Target, bacterial small ribosomal subunit protein bS16: MVKLRMTKTGRNRHMTFRLVAADSRSPRDGRHIELLGHYDPHQKDNARKFSFDRERVEYWLGKGAQPSILVWSLLRKHGINKKTAGETRKKLSGKPA

Starting minibinder, 89 residues: SNYYIAVEADINPEDGSREFTLLFEDKNGNVLKWAIVDEKDGEVDIYVIPLDEPLSQMGYNEKELEKLKDYMSEDEIEEFLEIIKKLLQ

In silico complex, binder last:
């Protein structure tokens, strides 16, 4: 099974991420199938935080790749439809303060 | 306050290290904060990624928390929840 997940990169004080397609049995920091994008949460311009190859992301989603909860939360904010995203991760809910 | 935590676990099969991704969301599903907790041989590293939203209280779905039992003992879960509480203060 192919997963879409973030892999950590950069320094401890400036952590950035790469969006990758990877085999679900591969280590999270191991080999990946395809680099799909990058994410810098420290970027002050929200429009520049996340960049990805939309066509390749939609290709993998269409083949049934499962995005991690983080990946899905970012992708849906950038116009990726629920139909192409495959399975949506469940939230922790029902325990209000 | 009604805050929700989504948790996902990933285990490195080569060395048994664990990585937990936490999304702290409001009732509308907007992500307020996310954190990554890396654990290996009892050593814990925490990365908090600010989304400029304060969290004053935290709520848990018991069913989602039961998924952690596949990865850690009940005693470890209690320690993990204490870590999360400190993250939110």
């Amino acid at each position: 099974m192919v997963k879409l997940r973030m892999t950590k990169t950069g320094r401890n004080r400036h952590m950035t991420f790469r969006l990758v397609a990877a085999d679900s049995r591969s280590p999270r920091d191991g080999r990946h199938i395809e680099l799909l994008g990058h994410y810098d949460p420290h970027q002050k311009d929200n429009a520049r935080k996340f960049s990805f190859d939309r066509e390749r992301v939609e290709y993998w989603l269409g083949k049934g790749a499962q995005p991690s909860i983080l990946v899905w939360s970012l992708l849906r904010k950038h116009g990726i439809n629920k139909k192409t995203a495959g399975e949506t991760r469940k939230k922790l809910s029902g325990k209000p303060a | 306050s009604n805050y929700y935590i989504a948790v996902e676990a990933d285990i490195n099969p080569e060395d048994g290290s664990r990585e937990f991704t936490l999304l702290f969301e409001d009732k509308n599903g907007n992500v307020l904060k996310w954190a990554i907790v890396d654990e290996k041989d009892g050593e814990v590293d925490i990365y908090v990624i600010p989304l400029d939203e304060p969290l004053s209280q935290m709520g848990y779905n018991e069913k989602e928390l039961e998924k952690l039992k596949d990865y850690m003992s009940e005693d470890e879960i209690e320690e993990f929840l204490e870590i999360i509480k400190k993250l939110l203060q």

The site on the target combined a hydrophobic patch (M15, F17, Y39, P41, I69 and L70) with basic residues including R5, K8, R28 and R76. The binder's strands met the patch with L23, W34, I36, Y47 and I49, while its D10, E19 and D38 formed salt bridges. Every structure and outcome here was computed, and none came from a binding measurement. Each variant was built on, and compared with, the best design so far, called the reference.

## Variant 1: E8V

Binder E8, in the first strand, lay against target S68 and I69 and hydrogen-bonded to the I69 backbone. With valine there, the variant scored below the reference. It could not be placed confidently on the target, possibly because a valine side chain cannot make that bond.

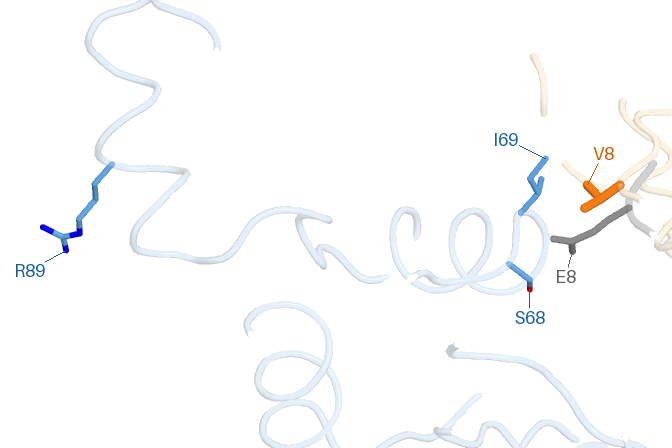
E8V near target S68, I69 and R89, with the old side chain gray, the new one orange and target residues blue. Here and below, any dashes link polar atoms that lie close in one sampled model; a bond that most other predictions lack is treated as absent in the text.

## Variant 2: V31L and N61D

Both substitutions fell in binder loops: V31 grazed target S73 and K77, while N61 had no lasting contact. The pair outperformed the reference in silico and was carried forward. The binder shifted, and L31 additionally brushed target L70 and L74, with D61 still unengaged. Leucine's longer reach may have helped, although the substitutions were not tested separately.

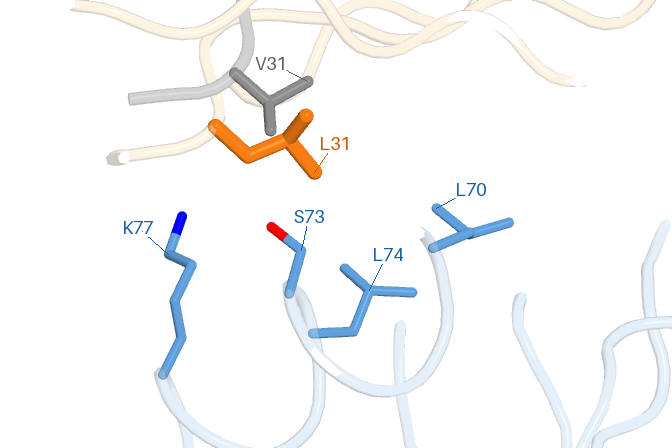
V31L beside target L70, S73, L74 and K77.

## Variant 3: D10Y and L31V

In the first strand, binder D10 formed a salt bridge with target R5 and rested against R28; binder L31 skimmed the target helix around S73. The combination was computed to be unfavorable, and no reliable placement emerged. Since valine had been tolerated in the starting design, the lost aspartate was the likelier cause of that uncertainty.

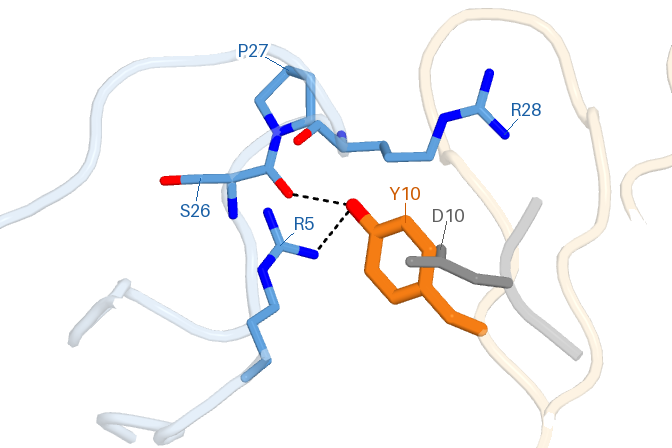
D10Y with target R5, S26, P27 and R28.

## Variant 4: E8W

Tryptophan replaced the binder glutamate that touched target S68 and bonded to the backbone of I69. This variant was far inferior by the score, and its position on the target was uncertain. The bulky indole probably fitted poorly, and it could not accept a hydrogen bond as a carboxylate does.

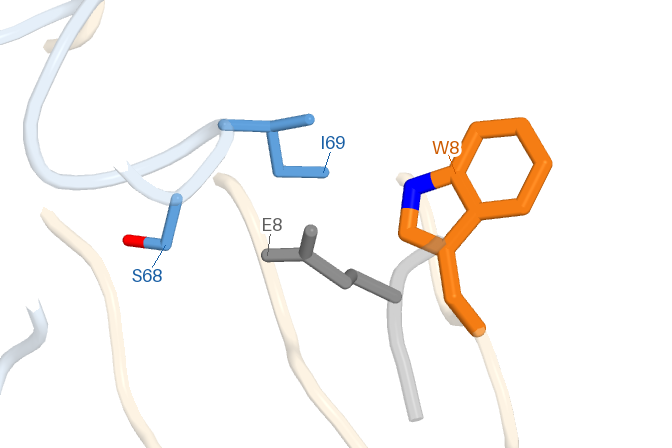
E8W laid onto the reference pose, beside target S68 and I69.

## Variant 5: Y3H, W34F and I84L

Binder W34, in the third strand, sat against target F17, Y39 and L70; binder Y3 (loop) and I84 (helix) made no persistent contact. The modelled interaction got stronger, and this variant became the reference. F34 kept the same partners, while H3 and L84 stayed off the interface. A smaller aromatic ring apparently sufficed, but the contacts did not explain the gain or single out a substitution.

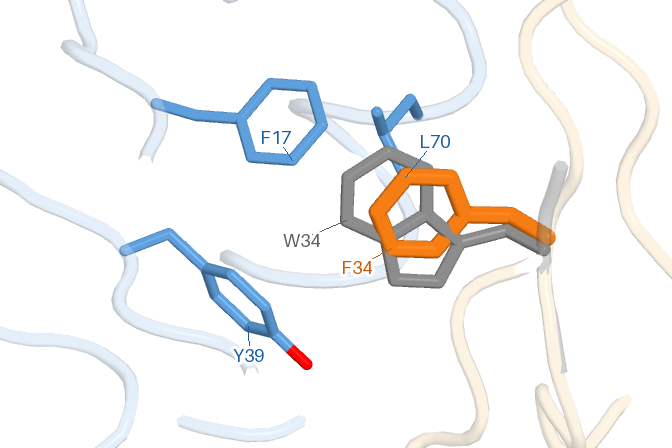
W34F among target F17, Y39 and L70.

## Variant 6: L23F and L51P

Binder L23, in the second strand, nestled against target I69 and L70, and the backbone of binder loop residue L51 hydrogen-bonded to target K49. The variant scored far below the reference and gave no dependable pose. Phenylalanine may have crowded the target helix, or proline, which lacks an amide hydrogen, may have disturbed the loop's bonding.

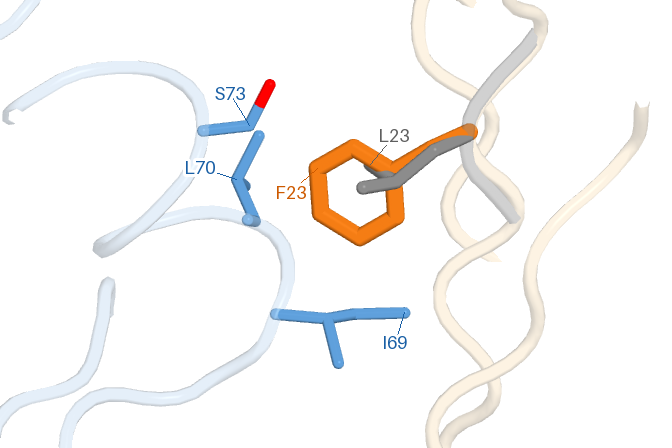
L23F laid onto the reference pose, near target I69, L70 and S73.

## Variant 7: E8L, L31Y and D52Q

Binder E8 engaged target S68 and I69. The binder's L31 lightly touched target L70, S73 and L74, and its D52 grazed target N46 and K49. Together the substitutions were computed to be strongly unfavorable, leaving the binding mode unresolved. Loss of the glutamate's hydrogen bond was a plausible contributor, as with E8V and E8W.

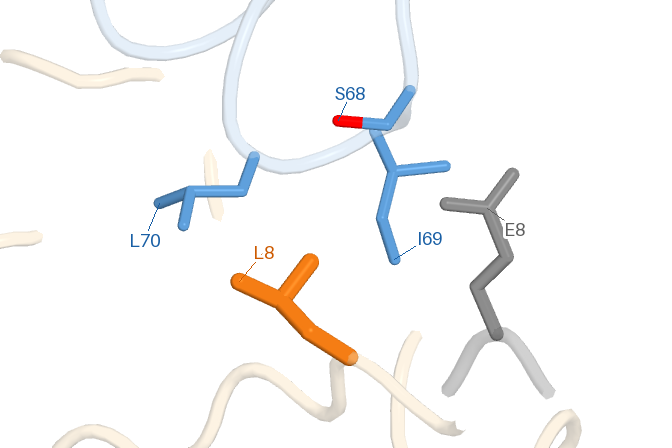
E8L laid onto the reference pose, with target S68, I69 and L70.

## Variant 8: E25R

This substitution reversed the charge of binder E25, a second-strand residue paired with target R76. The variant underperformed in silico. In a shifted pose, binder R25 only brushed target I69 and S73, while binder E8 gained a hydrogen bond to the backbone of target L70. That bond seemingly did not compensate for the lost salt bridge.

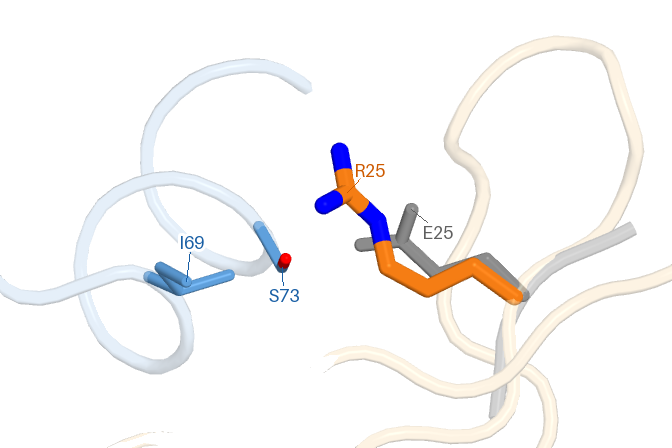
E25R near target I69 and S73, with the reference binder laid onto the new pose.

## Variant 9: L23H

Histidine took the place of the binder leucine that covered target I69 and L70. The modelled interaction got much weaker. H23 kept both partners and hydrogen-bonded to the L70 backbone, and binder L31 settled against target S73. However, binder E14 lost target P27, and binder E25 lost its salt bridge to target R76. Burying a polar ring on a hydrophobic surface probably cost more than the new bond returned.

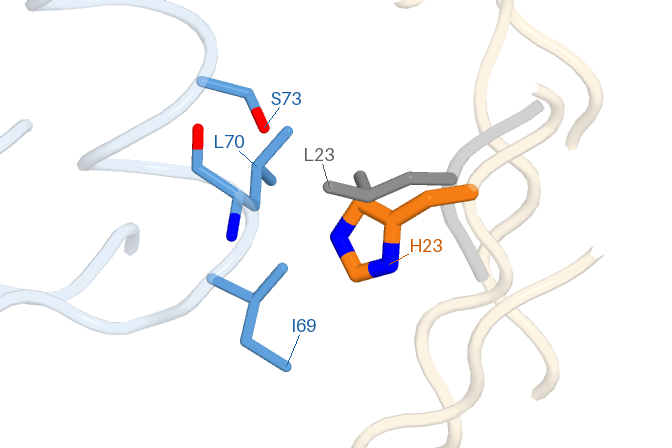
L23H against target I69, L70 and S73.

## Variant 10: P54E

Binder P54, in a loop, leaned on target K44. The glutamate variant was inferior by the score. Despite its complementary charge, E54 found no stable partner; the binder moved, and its I49 left target F17. Proline's rigidity may have held the loop in a useful shape.

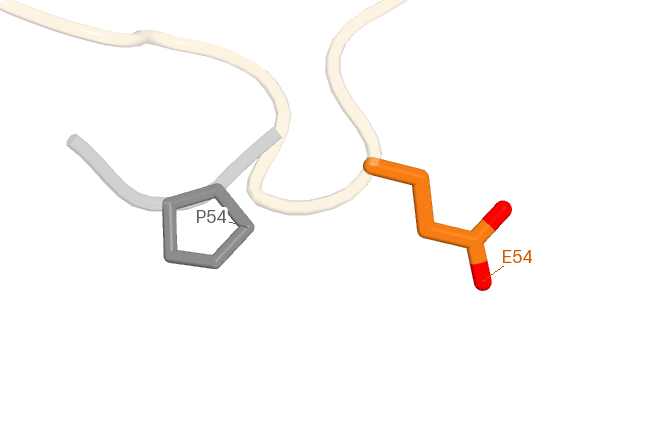
P54E with the reference binder laid onto the new pose and no target residue close enough to draw.

## Variant 11: D10G, F34R and I49V

Binder D10 engaged target R5 and R28, binder F34 met target F17, Y39 and L70, and binder I49, in the fourth strand, touched target F17 and P41. The variant underperformed by a wide margin in silico and could not be positioned reliably. Removing a salt bridge, putting charge into the hydrophobic patch and shortening a packing side chain could each have contributed.

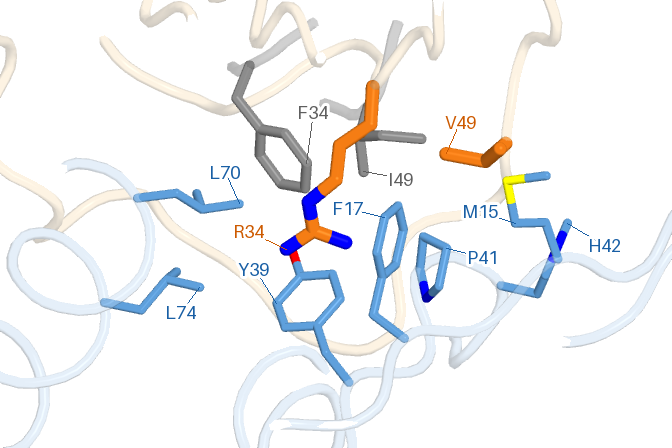
F34R and I49V laid onto the reference pose, among target residues including F17, Y39, P41 and L70.

## Variant 12: A6L and D52N

Both binder residues made only glancing contacts, A6 in the first strand with target I69, and D52 with target N46 and K49. The variant scored far below the reference, with no convincing placement. Such light contacts did not explain the drop, although crowding by leucine or loss of charge near the lysine was conceivable.

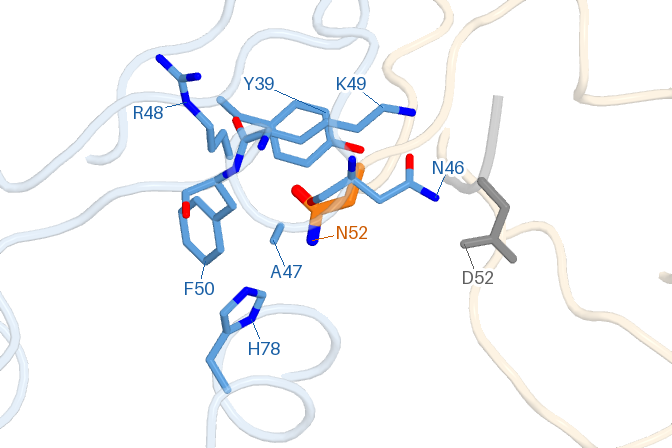
D52N laid onto the reference pose, near target residues including N46, R48 and K49.

## Variant 13: E8L, L31K and L51W

Binder E8 bonded to the backbone of target I69, binder L31 skimmed target L70, S73 and L74, and the backbone of binder L51 bonded to target K49. By the score, the variant was far inferior. Its pose was uncertain, as with the other replacements of E8, though a lysine near target leucines or a bulky loop tryptophan may also have hurt.

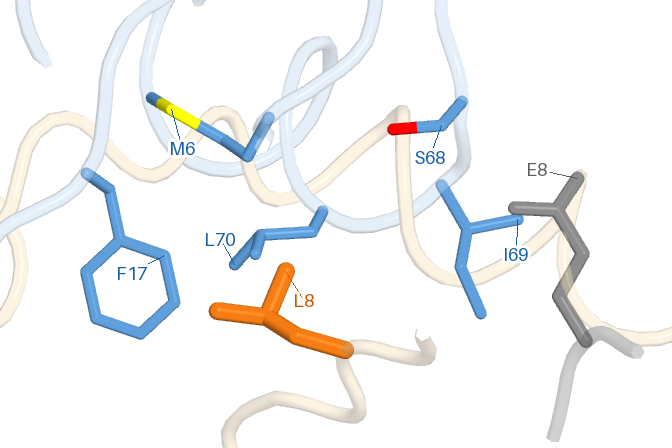
E8L laid onto the reference pose, near target residues including S68, I69 and L70.

## Variant 14: Y47R, P54E and M58F

Binder strand residues Y47 and M58 both touched target M15, with Y47 also reaching target K8; binder P54 rested on target K44. The modelled interaction got weaker. R47 retained M15, but E54 and F58 had no lasting partners. As the pose shifted, binder S17 lost its hydrogen bond to target R28, and binder I49 left target F17. The latter loss echoed P54E alone, suggesting that it contributed here.

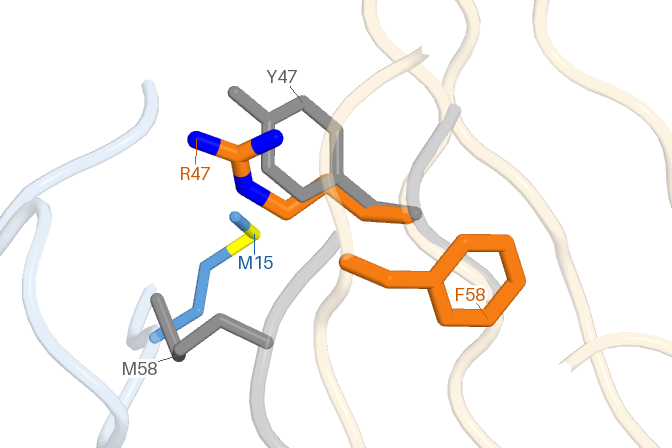
Y47R and M58F near target M15, with the reference binder laid onto the new pose.

## Variant 15: D38P

Binder D38, in the third strand, formed a salt bridge with target K8. Proline there was computed to be highly unfavorable, and no trustworthy pose resulted. The substitution removed the charge and probably distorted the strand as well.

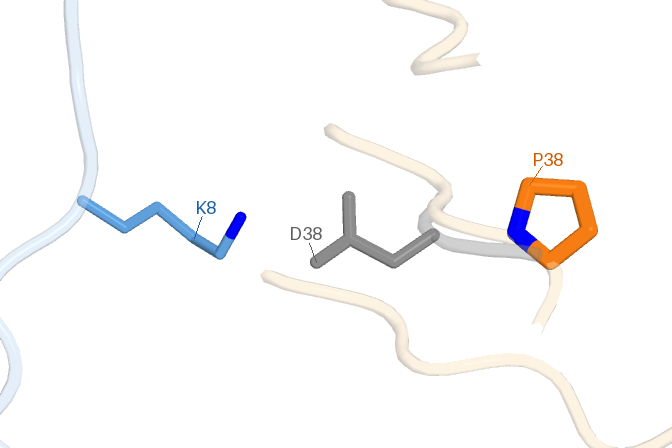
D38P laid onto the reference pose, beside target K8.

## Variant 16: D10W and Y47R

Binder D10 paired with target R5 and touched R28, while binder Y47 lay on target K8 and M15. The variant scored far below the reference. In a shifted pose, W10 bonded to the backbone of target S24 and lay along target R25, S26 and P27; R47 kept M15. Binder V7 reached target L92, and binder E8 and D38 formed salt bridges with target K3 and R28, respectively. Binder E14, S17 and E19 lost their respective links to target P27, R28 and K8. The new contacts apparently could not replace the original polar network.

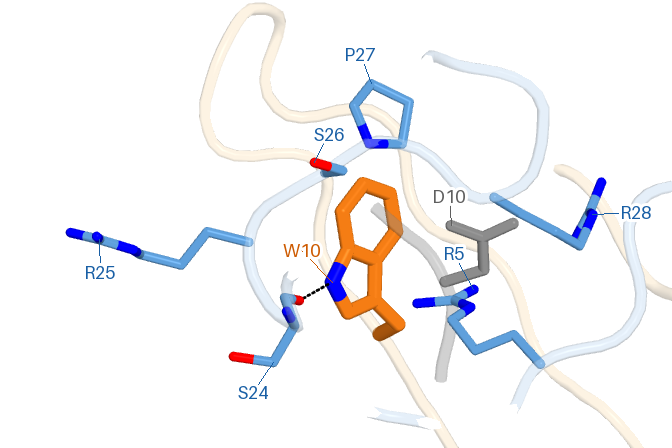
D10W near target R5 and S24 through R28, with the reference binder laid onto the new pose.

## Variant 17: E53G

Binder loop residue E53 hydrogen-bonded through its backbone to target K49. The glycine variant scored above the reference and replaced it. G53 preserved the bond, while binder L55 gained contact with target F17 and binder I49 lost target P41. Glycine's backbone freedom may have let the loop settle onto the hydrophobic patch.

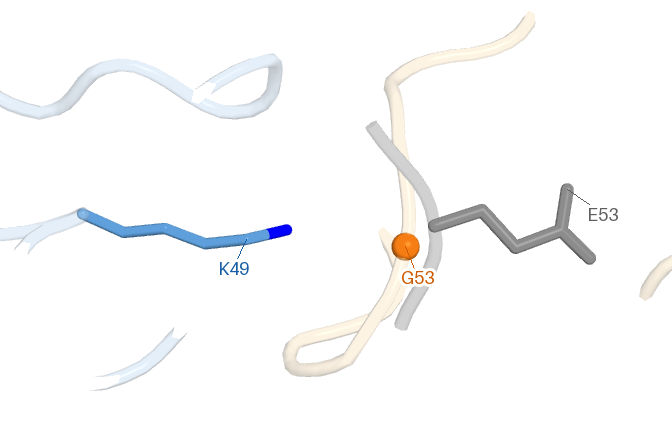
E53G beside target K49.

## The resulting design

Variant 17 was the best overall: SNHYIAVEADINPEDGSREFTLLFEDKNGNLLKFAIVDEKDGEVDIYVIPLDGPLSQMGYDEKELEKLKDYMSEDEIEEFLEILKKLLQ

It carried Y3H, V31L, W34F, E53G, N61D and I84L, scored far above the start and had a confidently predicted interface.

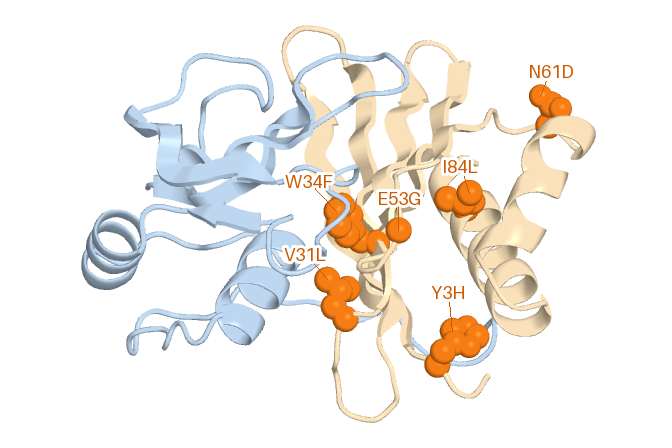
The final complex, with the target pale blue, the binder pale orange and side chains that differ from the start as orange spheres.

The predictions favored a binder with a nonpolar center: leucine at 23 against target I69 and L70, an aromatic ring at 34 against target Y39 and L70, and I36, I49 and L55 over target F17. Binder Y47 and L31 extended this surface to target M15 and L74, respectively.

Around that center, they favored acidic binder residues: E8 for the backbone of target I69, D10 for target R5, and E19 and D38 for target K8. Glutamate was also preferred to arginine at binder position 25. The loop following the fourth strand fared best with glycine at 53 and proline at 54.

The clearest things to avoid, because they were computed to be unfavorable on their own, were hydrophobic replacements for binder E8, histidine at 23, charge reversal at 25, proline at 38 and glutamate at 54. Replacements of D10 were also disfavored, though tested only in combination.